# Mutating a minibinder against a Rap1a immunity protein

The starting design is a 67-residue helical minibinder that sits against loops and neighbouring helical residues of its target, a Rap1a immunity protein domain-containing protein from Cupriavidus.

Starting design: EKEFQKFFSELHKKNPKKSKELKKKFVQDAYDELERDPEVDNPDLLEWLEYQYQKHPDKYIKLAEEN

Target: MKKLIITALGGALLSGNAMADIMWKDYRIAAATQKNEKEVDGLLDVYIAGATSSLGVANAQLQFDNKTLLYCQPGKLSLNPSNVRAMLDDRNSPVVAKFKDNMPLGMAIYYVLREAFPCK

Here is the predicted structure of the unmutated complex.
């Protein structure tokens, strides 16, 4: 089980084939059954860091274009993958409660960032 | 798991509406304090929220009990 999940996550992300994304269901299963597995946590942290970085680039472009941002993180705040995992793992979040099994994890990350950092 | 997370998780079990309202206020106040404090330089999100919670240990307990 552990090696199959790690291979699926790593292979899908690294191979670049016409592959399925990491889905919300996949994250939930990994978080519940492989908690504190160094390799699984590392792969999820890389995914989360990449997704968060890409959203940050999109925000920077929106700001340059004078458009509404995707989310409004305070400029002096440091954010890391473990912070994002804490948001994803919040069972009391009304946003997380609505996530469907087939939602891409990147979309789930976007929604939790938007919940945590609303724009005025 | 940080203490502020435990607090809001327990409050959510008792009163979900109060938990949502108080958490929103808590988070907004913490972000406002971050912007006001010239000595703070890019703290980690969870550490900053925990620091703000611990700074006022009875405040949120009392606010949760108000009605």

All structures and effects on binding here are computed, not measured.

The binder's loop between helices 2 and 3 runs along a target loop. The backbones of binder L34, D37, V40 and N42 hydrogen-bond to target K76, and those of binder P43 and L45 pair with the backbone of target S78. Binder D44 hydrogen-bonds to target N80 and N83, and binder Y31, L34, L45 and L46 pack around this region. Elsewhere, binder S9 and H12 meet target N92, and binder K23 forms a salt bridge with target D90.

Each design makes one mutation in the parent sequence, meaning the best binder so far.

## Design 1: E35→Q

Is the E35→Q variant predicted to be a stronger or weaker binder than the parent sequence?

Result: Weaker. Binder E35, in helix 2, only grazes target P74 and K76, yet the variant cannot be placed with confidence. Glutamine keeps the size but removes the negative charge, so an attraction to target K76 may be lost. E35 stays.

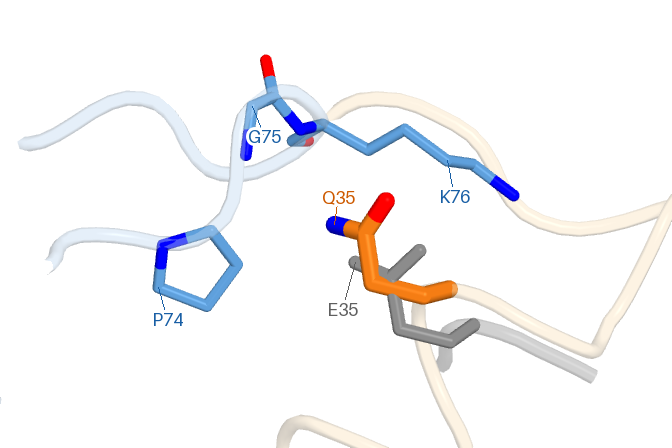
E35→Q near target P74, G75 and K76, with the old side chain gray, the new one orange and target residues blue. These views use one predicted model apiece and draw its polar contacts as dashes; only those that persist from model to model count as bonds in the text.

## Design 2: L45→P

True or false: the L45→P variant is predicted to bind less tightly than the parent sequence.

Result: True, and by a wide margin. Binder L45, in helix 3, rests against target L77, L79 and N83, and its backbone pairs with target S78. The variant has no reliable pose. Proline lacks a backbone NH and leucine's reach, so it probably disrupts both interactions. L45 stays.

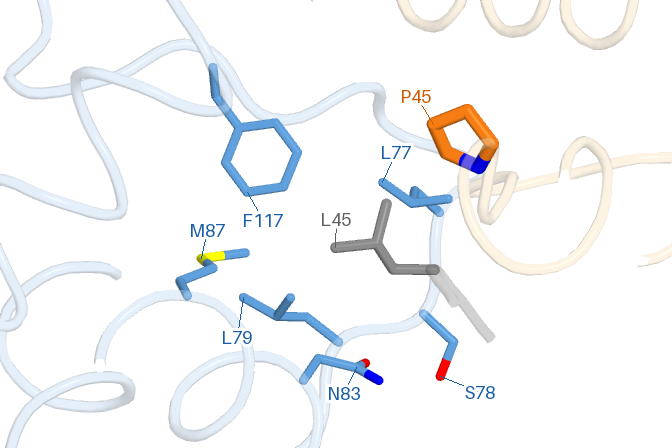
L45→P laid onto the parent's pose, near target L77, S78, L79 and N83.

## Design 3: E35→W

Should we expect the E35→W variant to bind worse than the parent sequence?

Result: Yes, worse. The light contact of binder E35 with target P74 and K76 gives way to an uncertain pose. Since both glutamine and bulky tryptophan fall short, lost charge is a likelier shared cause than size. E35 stays.

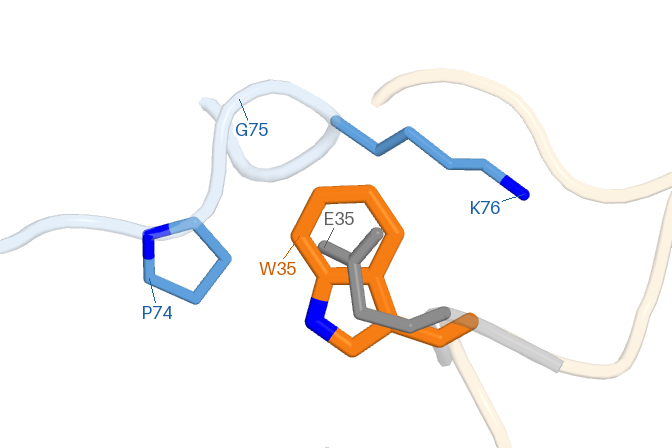
E35→W beside target P74, G75 and K76.

## Design 4: L46→R

If L46→R were adopted, would it be worth keeping for binding purposes?

Result: No, predicted binding declines. Binder L46, in helix 3, lies against target N83, and with arginine no dependable arrangement emerges. A long, charged side chain may cover this spot less well than a compact, nonpolar one.

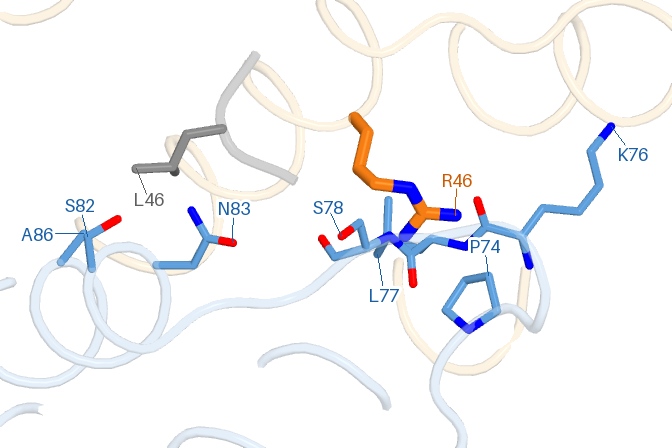
L46→R laid onto the parent's pose, with target residues including S82, N83 and A86.

## Design 5: P57→K

Does P57→K make a stronger or weaker predicted binder than the parent sequence?

Result: Stronger, and it joins the parent sequence. Neither residue at this helix 3 position keeps contact with the target, and the backbone hydrogen bond from binder V40 to target K76 disappears. The contacts do not explain the gain, though removing a proline may steady the helix.

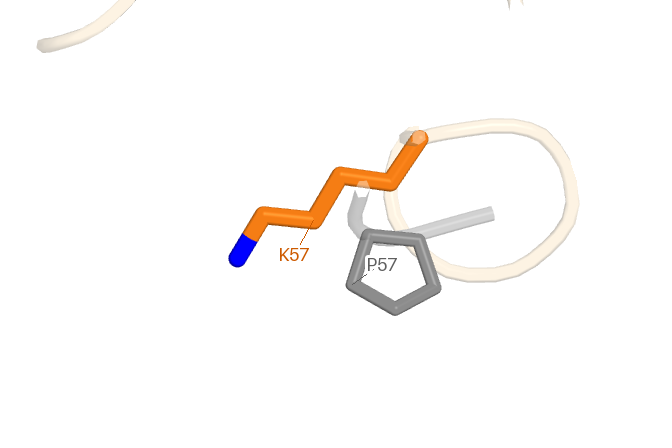
P57→K, with no target residue close enough to draw.

## Design 6: Y31→H

True or false: the Y31→H variant is expected to bind less tightly than the parent sequence.

Result: True, far less tightly. Binder Y31, in helix 2, packs against target P74 and F117 and hydrogen-bonds to the backbone of target A116. The variant's placement is uncertain. Histidine is shorter and more polar, so it probably cannot supply both the packing and the reach of tyrosine's hydroxyl. Y31 stays.

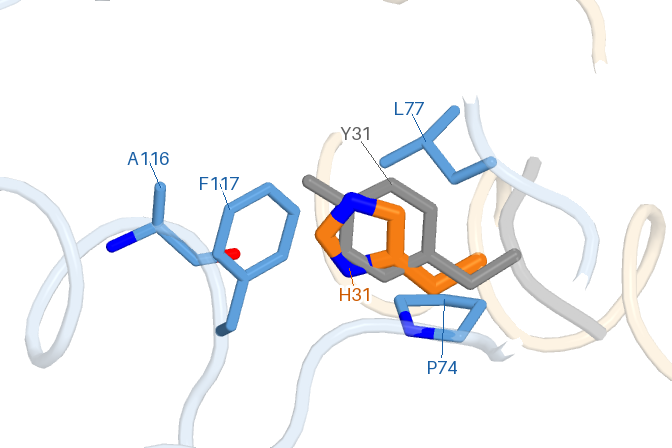
Y31→H among target P74, L77, A116 and F117.

## Design 7: P38→Q

In choosing what to keep, should we expect P38→Q to bind worse than the parent sequence?

Result: Yes, much worse. Binder P38 only brushes target K76, too little to explain the loss, and the variant has no trustworthy pose. Proline's rigidity may shape the binder loop so that its neighbours can hydrogen-bond to the target. P38 stays.

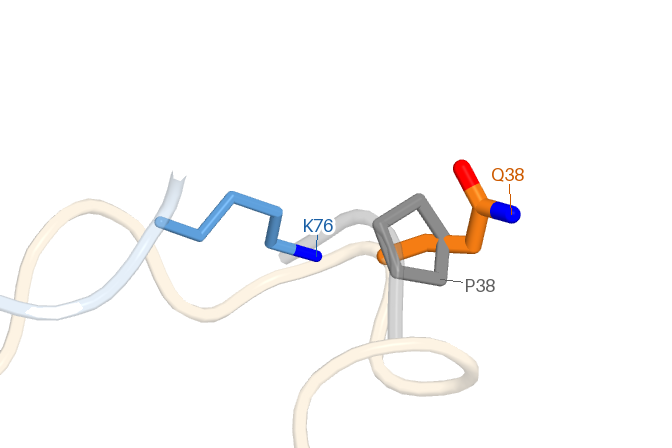
P38→Q next to target K76.

## Design 8: S9→D

Would S9→D be worth keeping for binding purposes?

Result: Yes, predicted binding improves, and D9 is carried forward. In the current parent, binder S9 in helix 1 makes only slight contact with target N92. Aspartate hydrogen-bonds to it, as suits a carboxylate facing an amide. That bond appears to outweigh the like charge of nearby target D90.

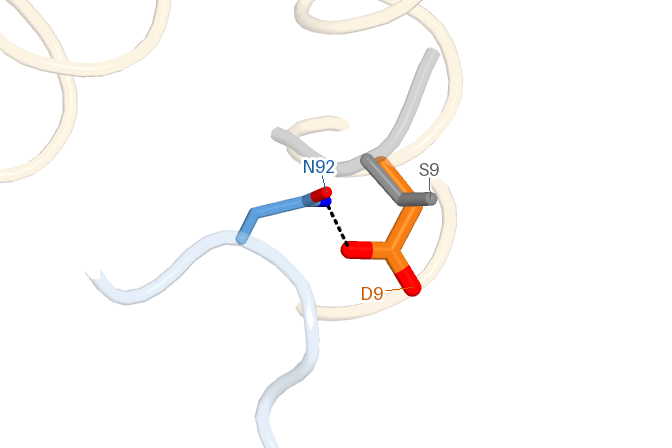
S9→D next to target N92.

## Design 9: L45→H

Is the L45→H variant modelled as a stronger or weaker binder than the parent sequence?

Result: Far weaker. Binder L45 now touches target F117 as well as L77, L79 and N83, while histidine leaves the pose unresolved. A rigid, polar ring probably fits this largely nonpolar pocket poorly. L45 stays.

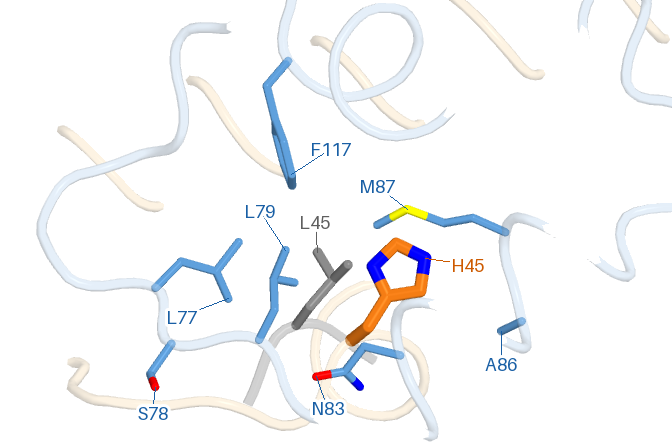
L45→H among target residues including L77, L79, N83 and F117.

## Design 10: I61→K

True or false: the I61→K variant is predicted to bind less tightly than the parent sequence.

Result: False; predicted binding is roughly equal. Neither side chain at this helix 3 position has lasting contact with the target, which may be why the added charge matters little. The parent keeps I61.

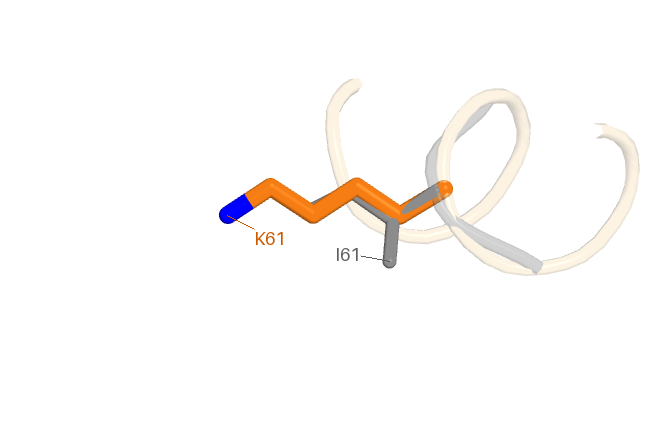
I61→K, with no target residue near enough to show.

## Design 11: H12→R

Is the H12→R variant expected to bind worse than the parent sequence?

Result: Yes, worse. Binder H12, in helix 1, lies against target N92, and so does arginine, leaving the decline unexplained by contacts. The compact ring may simply fit better than a flexible, charged chain. H12 stays.

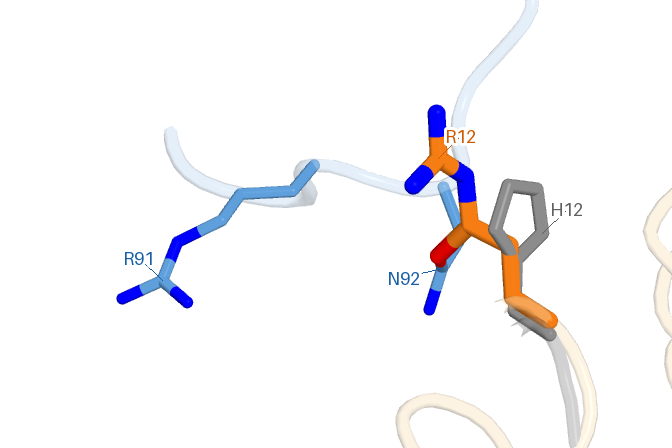
H12→R beside target R91 and N92.

## Design 12: P43→N

If P43→N were adopted, would it be worth retaining?

Result: No, predicted binding falls. Binder P43, in the loop, pairs with the backbone of target S78. Asparagine keeps that pairing and adds backbone hydrogen bonding to target K76 and S78. The extra bonds may not repay the cost of ordering a more flexible loop.

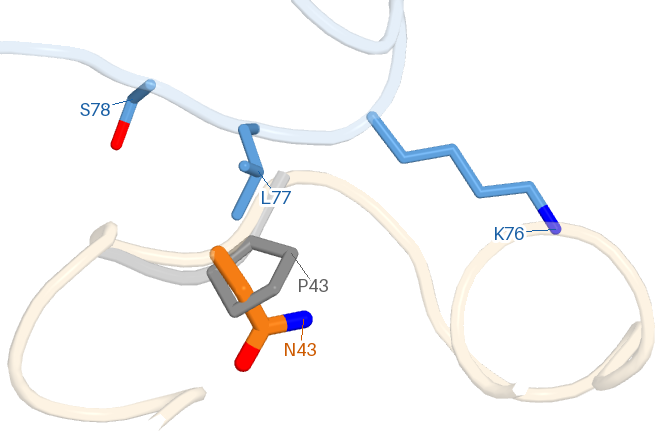
P43→N alongside target K76, L77 and S78.

## Design 13: L45→I

Is the L45→I variant predicted to be stronger or weaker than the parent sequence?

Result: Much weaker. Binder L45 packs against target L77, L79, N83 and F117, but its isomer yields no convincing pose. Isoleucine is just as nonpolar but branches next to the backbone, which may spoil the fit or the backbone pairing with target S78. L45 stays.

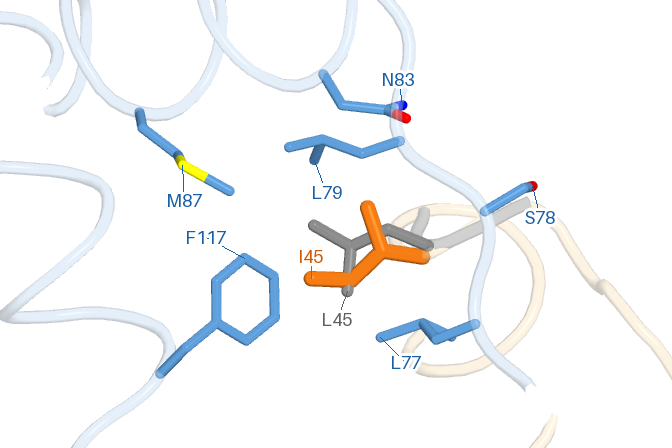
L45→I among target residues including L77, S78, L79 and F117.

## Design 14: L45→Q

True or false: the L45→Q variant is computed to bind less tightly than the parent sequence.

Result: True, so L45 stays. Glutamine keeps the backbone pairing with target S78 and the packing with target L77, L79 and N83, but loses target F117. Binder Y31 gains contact with target L77 and loses its hydrogen bond to target A116.

Glutamine costs less than proline, histidine or isoleucine. This suggests that shape matters most here: like leucine, glutamine is flexible and unbranched near the backbone, although its polar tip seems less suited to the pocket.

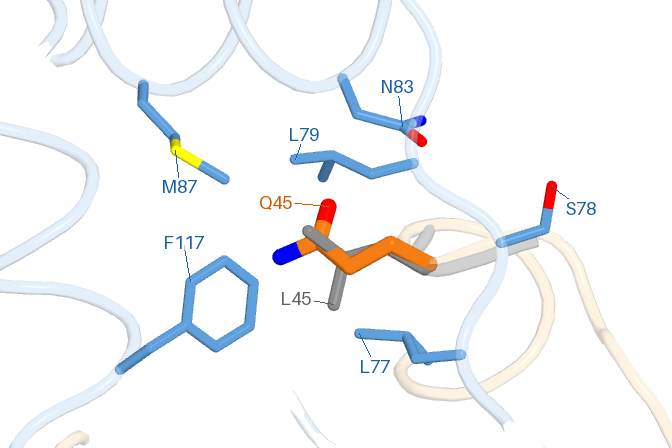
L45→Q among target residues including L77, L79, N83 and F117.

## Design 15: K20→I

Should we expect the K20→I variant to bind worse than the parent sequence?

Result: No, it is predicted to bind better, and I20 is carried forward. Both side chains at this helix 2 position rest on target P94. Isoleucine plausibly offers that nonpolar ring a better partner than charged, mobile lysine does.

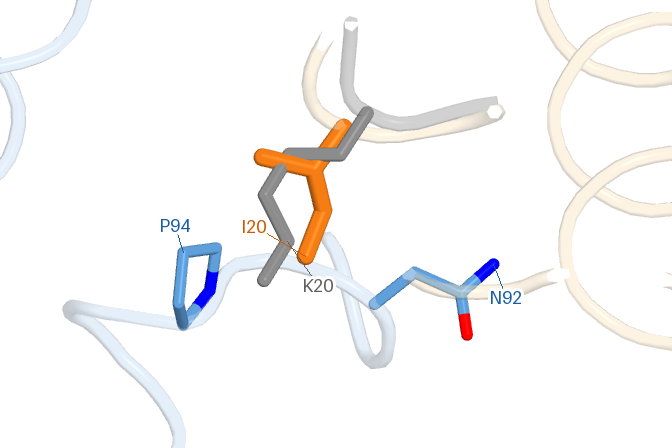
K20→I near target N92 and P94.

## Design 16: V27→T

Would V27→T be worth adopting for binding purposes?

Result: Yes, predicted binding improves, and T27 enters the parent sequence. Binder position 27, in helix 2, only skims target A116 before and after. Threonine swaps a methyl for a hydroxyl while keeping valine's shape, but no new contact accounts for the gain.

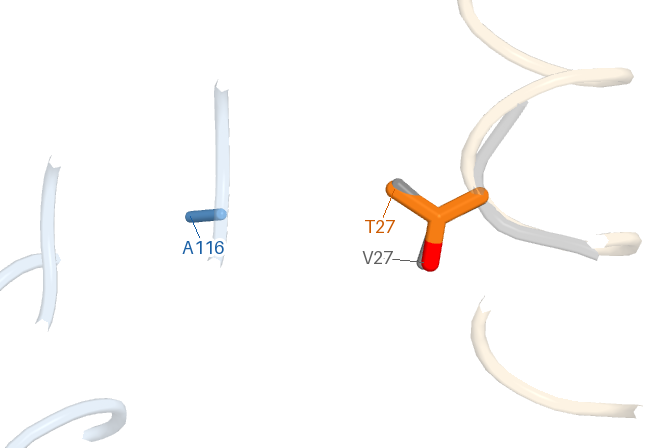
V27→T next to target A116.

## Design 17: L46→K

Is the L46→K variant a stronger or weaker predicted binder than the parent sequence?

Result: Weaker. Binder L46 packs against target N83, whereas lysine hardly meets it. Together with the arginine result, this suggests that long, positive side chains replace leucine's packing poorly. L46 stays.

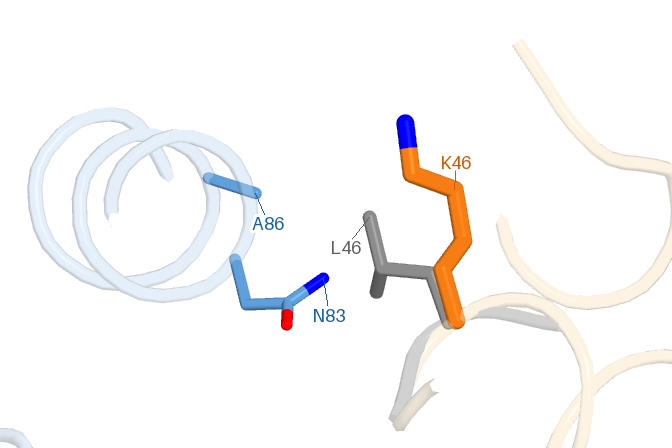
L46→K beside target N83 and A86.

## Which design comes out best?

The best design carries S9→D, K20→I, V27→T and P57→K. It is predicted to bind far better than the starting design, and its interface is modelled with confidence.

Final sequence: EKEFQKFFDELHKKNPKKSIELKKKFTQDAYDELERDPEVDNPDLLEWLEYQYQKHKDKYIKLAEEN

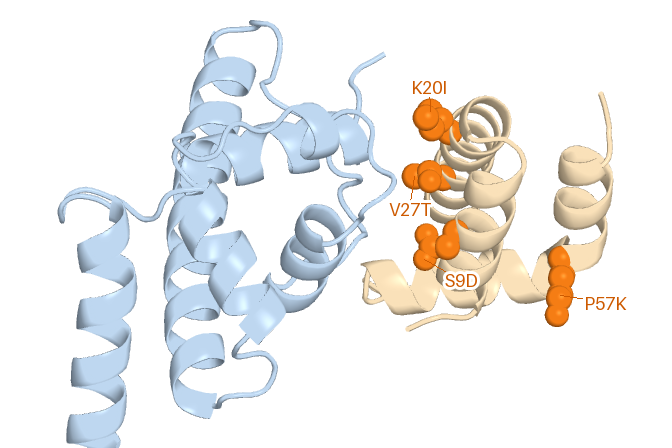
The whole final complex, with the target pale blue, the binder pale orange and the side chains that differ from the start as orange spheres.

## What does this target want from a binder?

The predictions favor a binder that pairs its backbone with target K76 and S78 and supports that pairing with well-fitted side chains. They favor leucine at binder position 45, against target L77, L79, N83 and F117, and tyrosine at binder position 31, reaching target P74, A116 and F117. They also favor keeping binder L46 against target N83, the loop prolines P38 and P43, and the acidic E35 near target K76. Binder K23, L34, D37, N42 and D44 make contacts too, but no mutation tests them.

Around target N92 and P94, the preferred binder residues are a hydrogen-bonding aspartate at 9, histidine at 12 and nonpolar isoleucine at 20. Binder T27 and K57 improve predicted binding for reasons the contacts leave open.

The predictions argue against changing the shape of binder L45, even to isoleucine, and against shortening Y31 to histidine, neutralizing E35, or placing long, positive side chains at binder positions 12 and 46. Proline depends on its setting: replacing it in helix 3 improves predicted binding, while replacing it in the binding loop lowers it, even when hydrogen bonds are gained.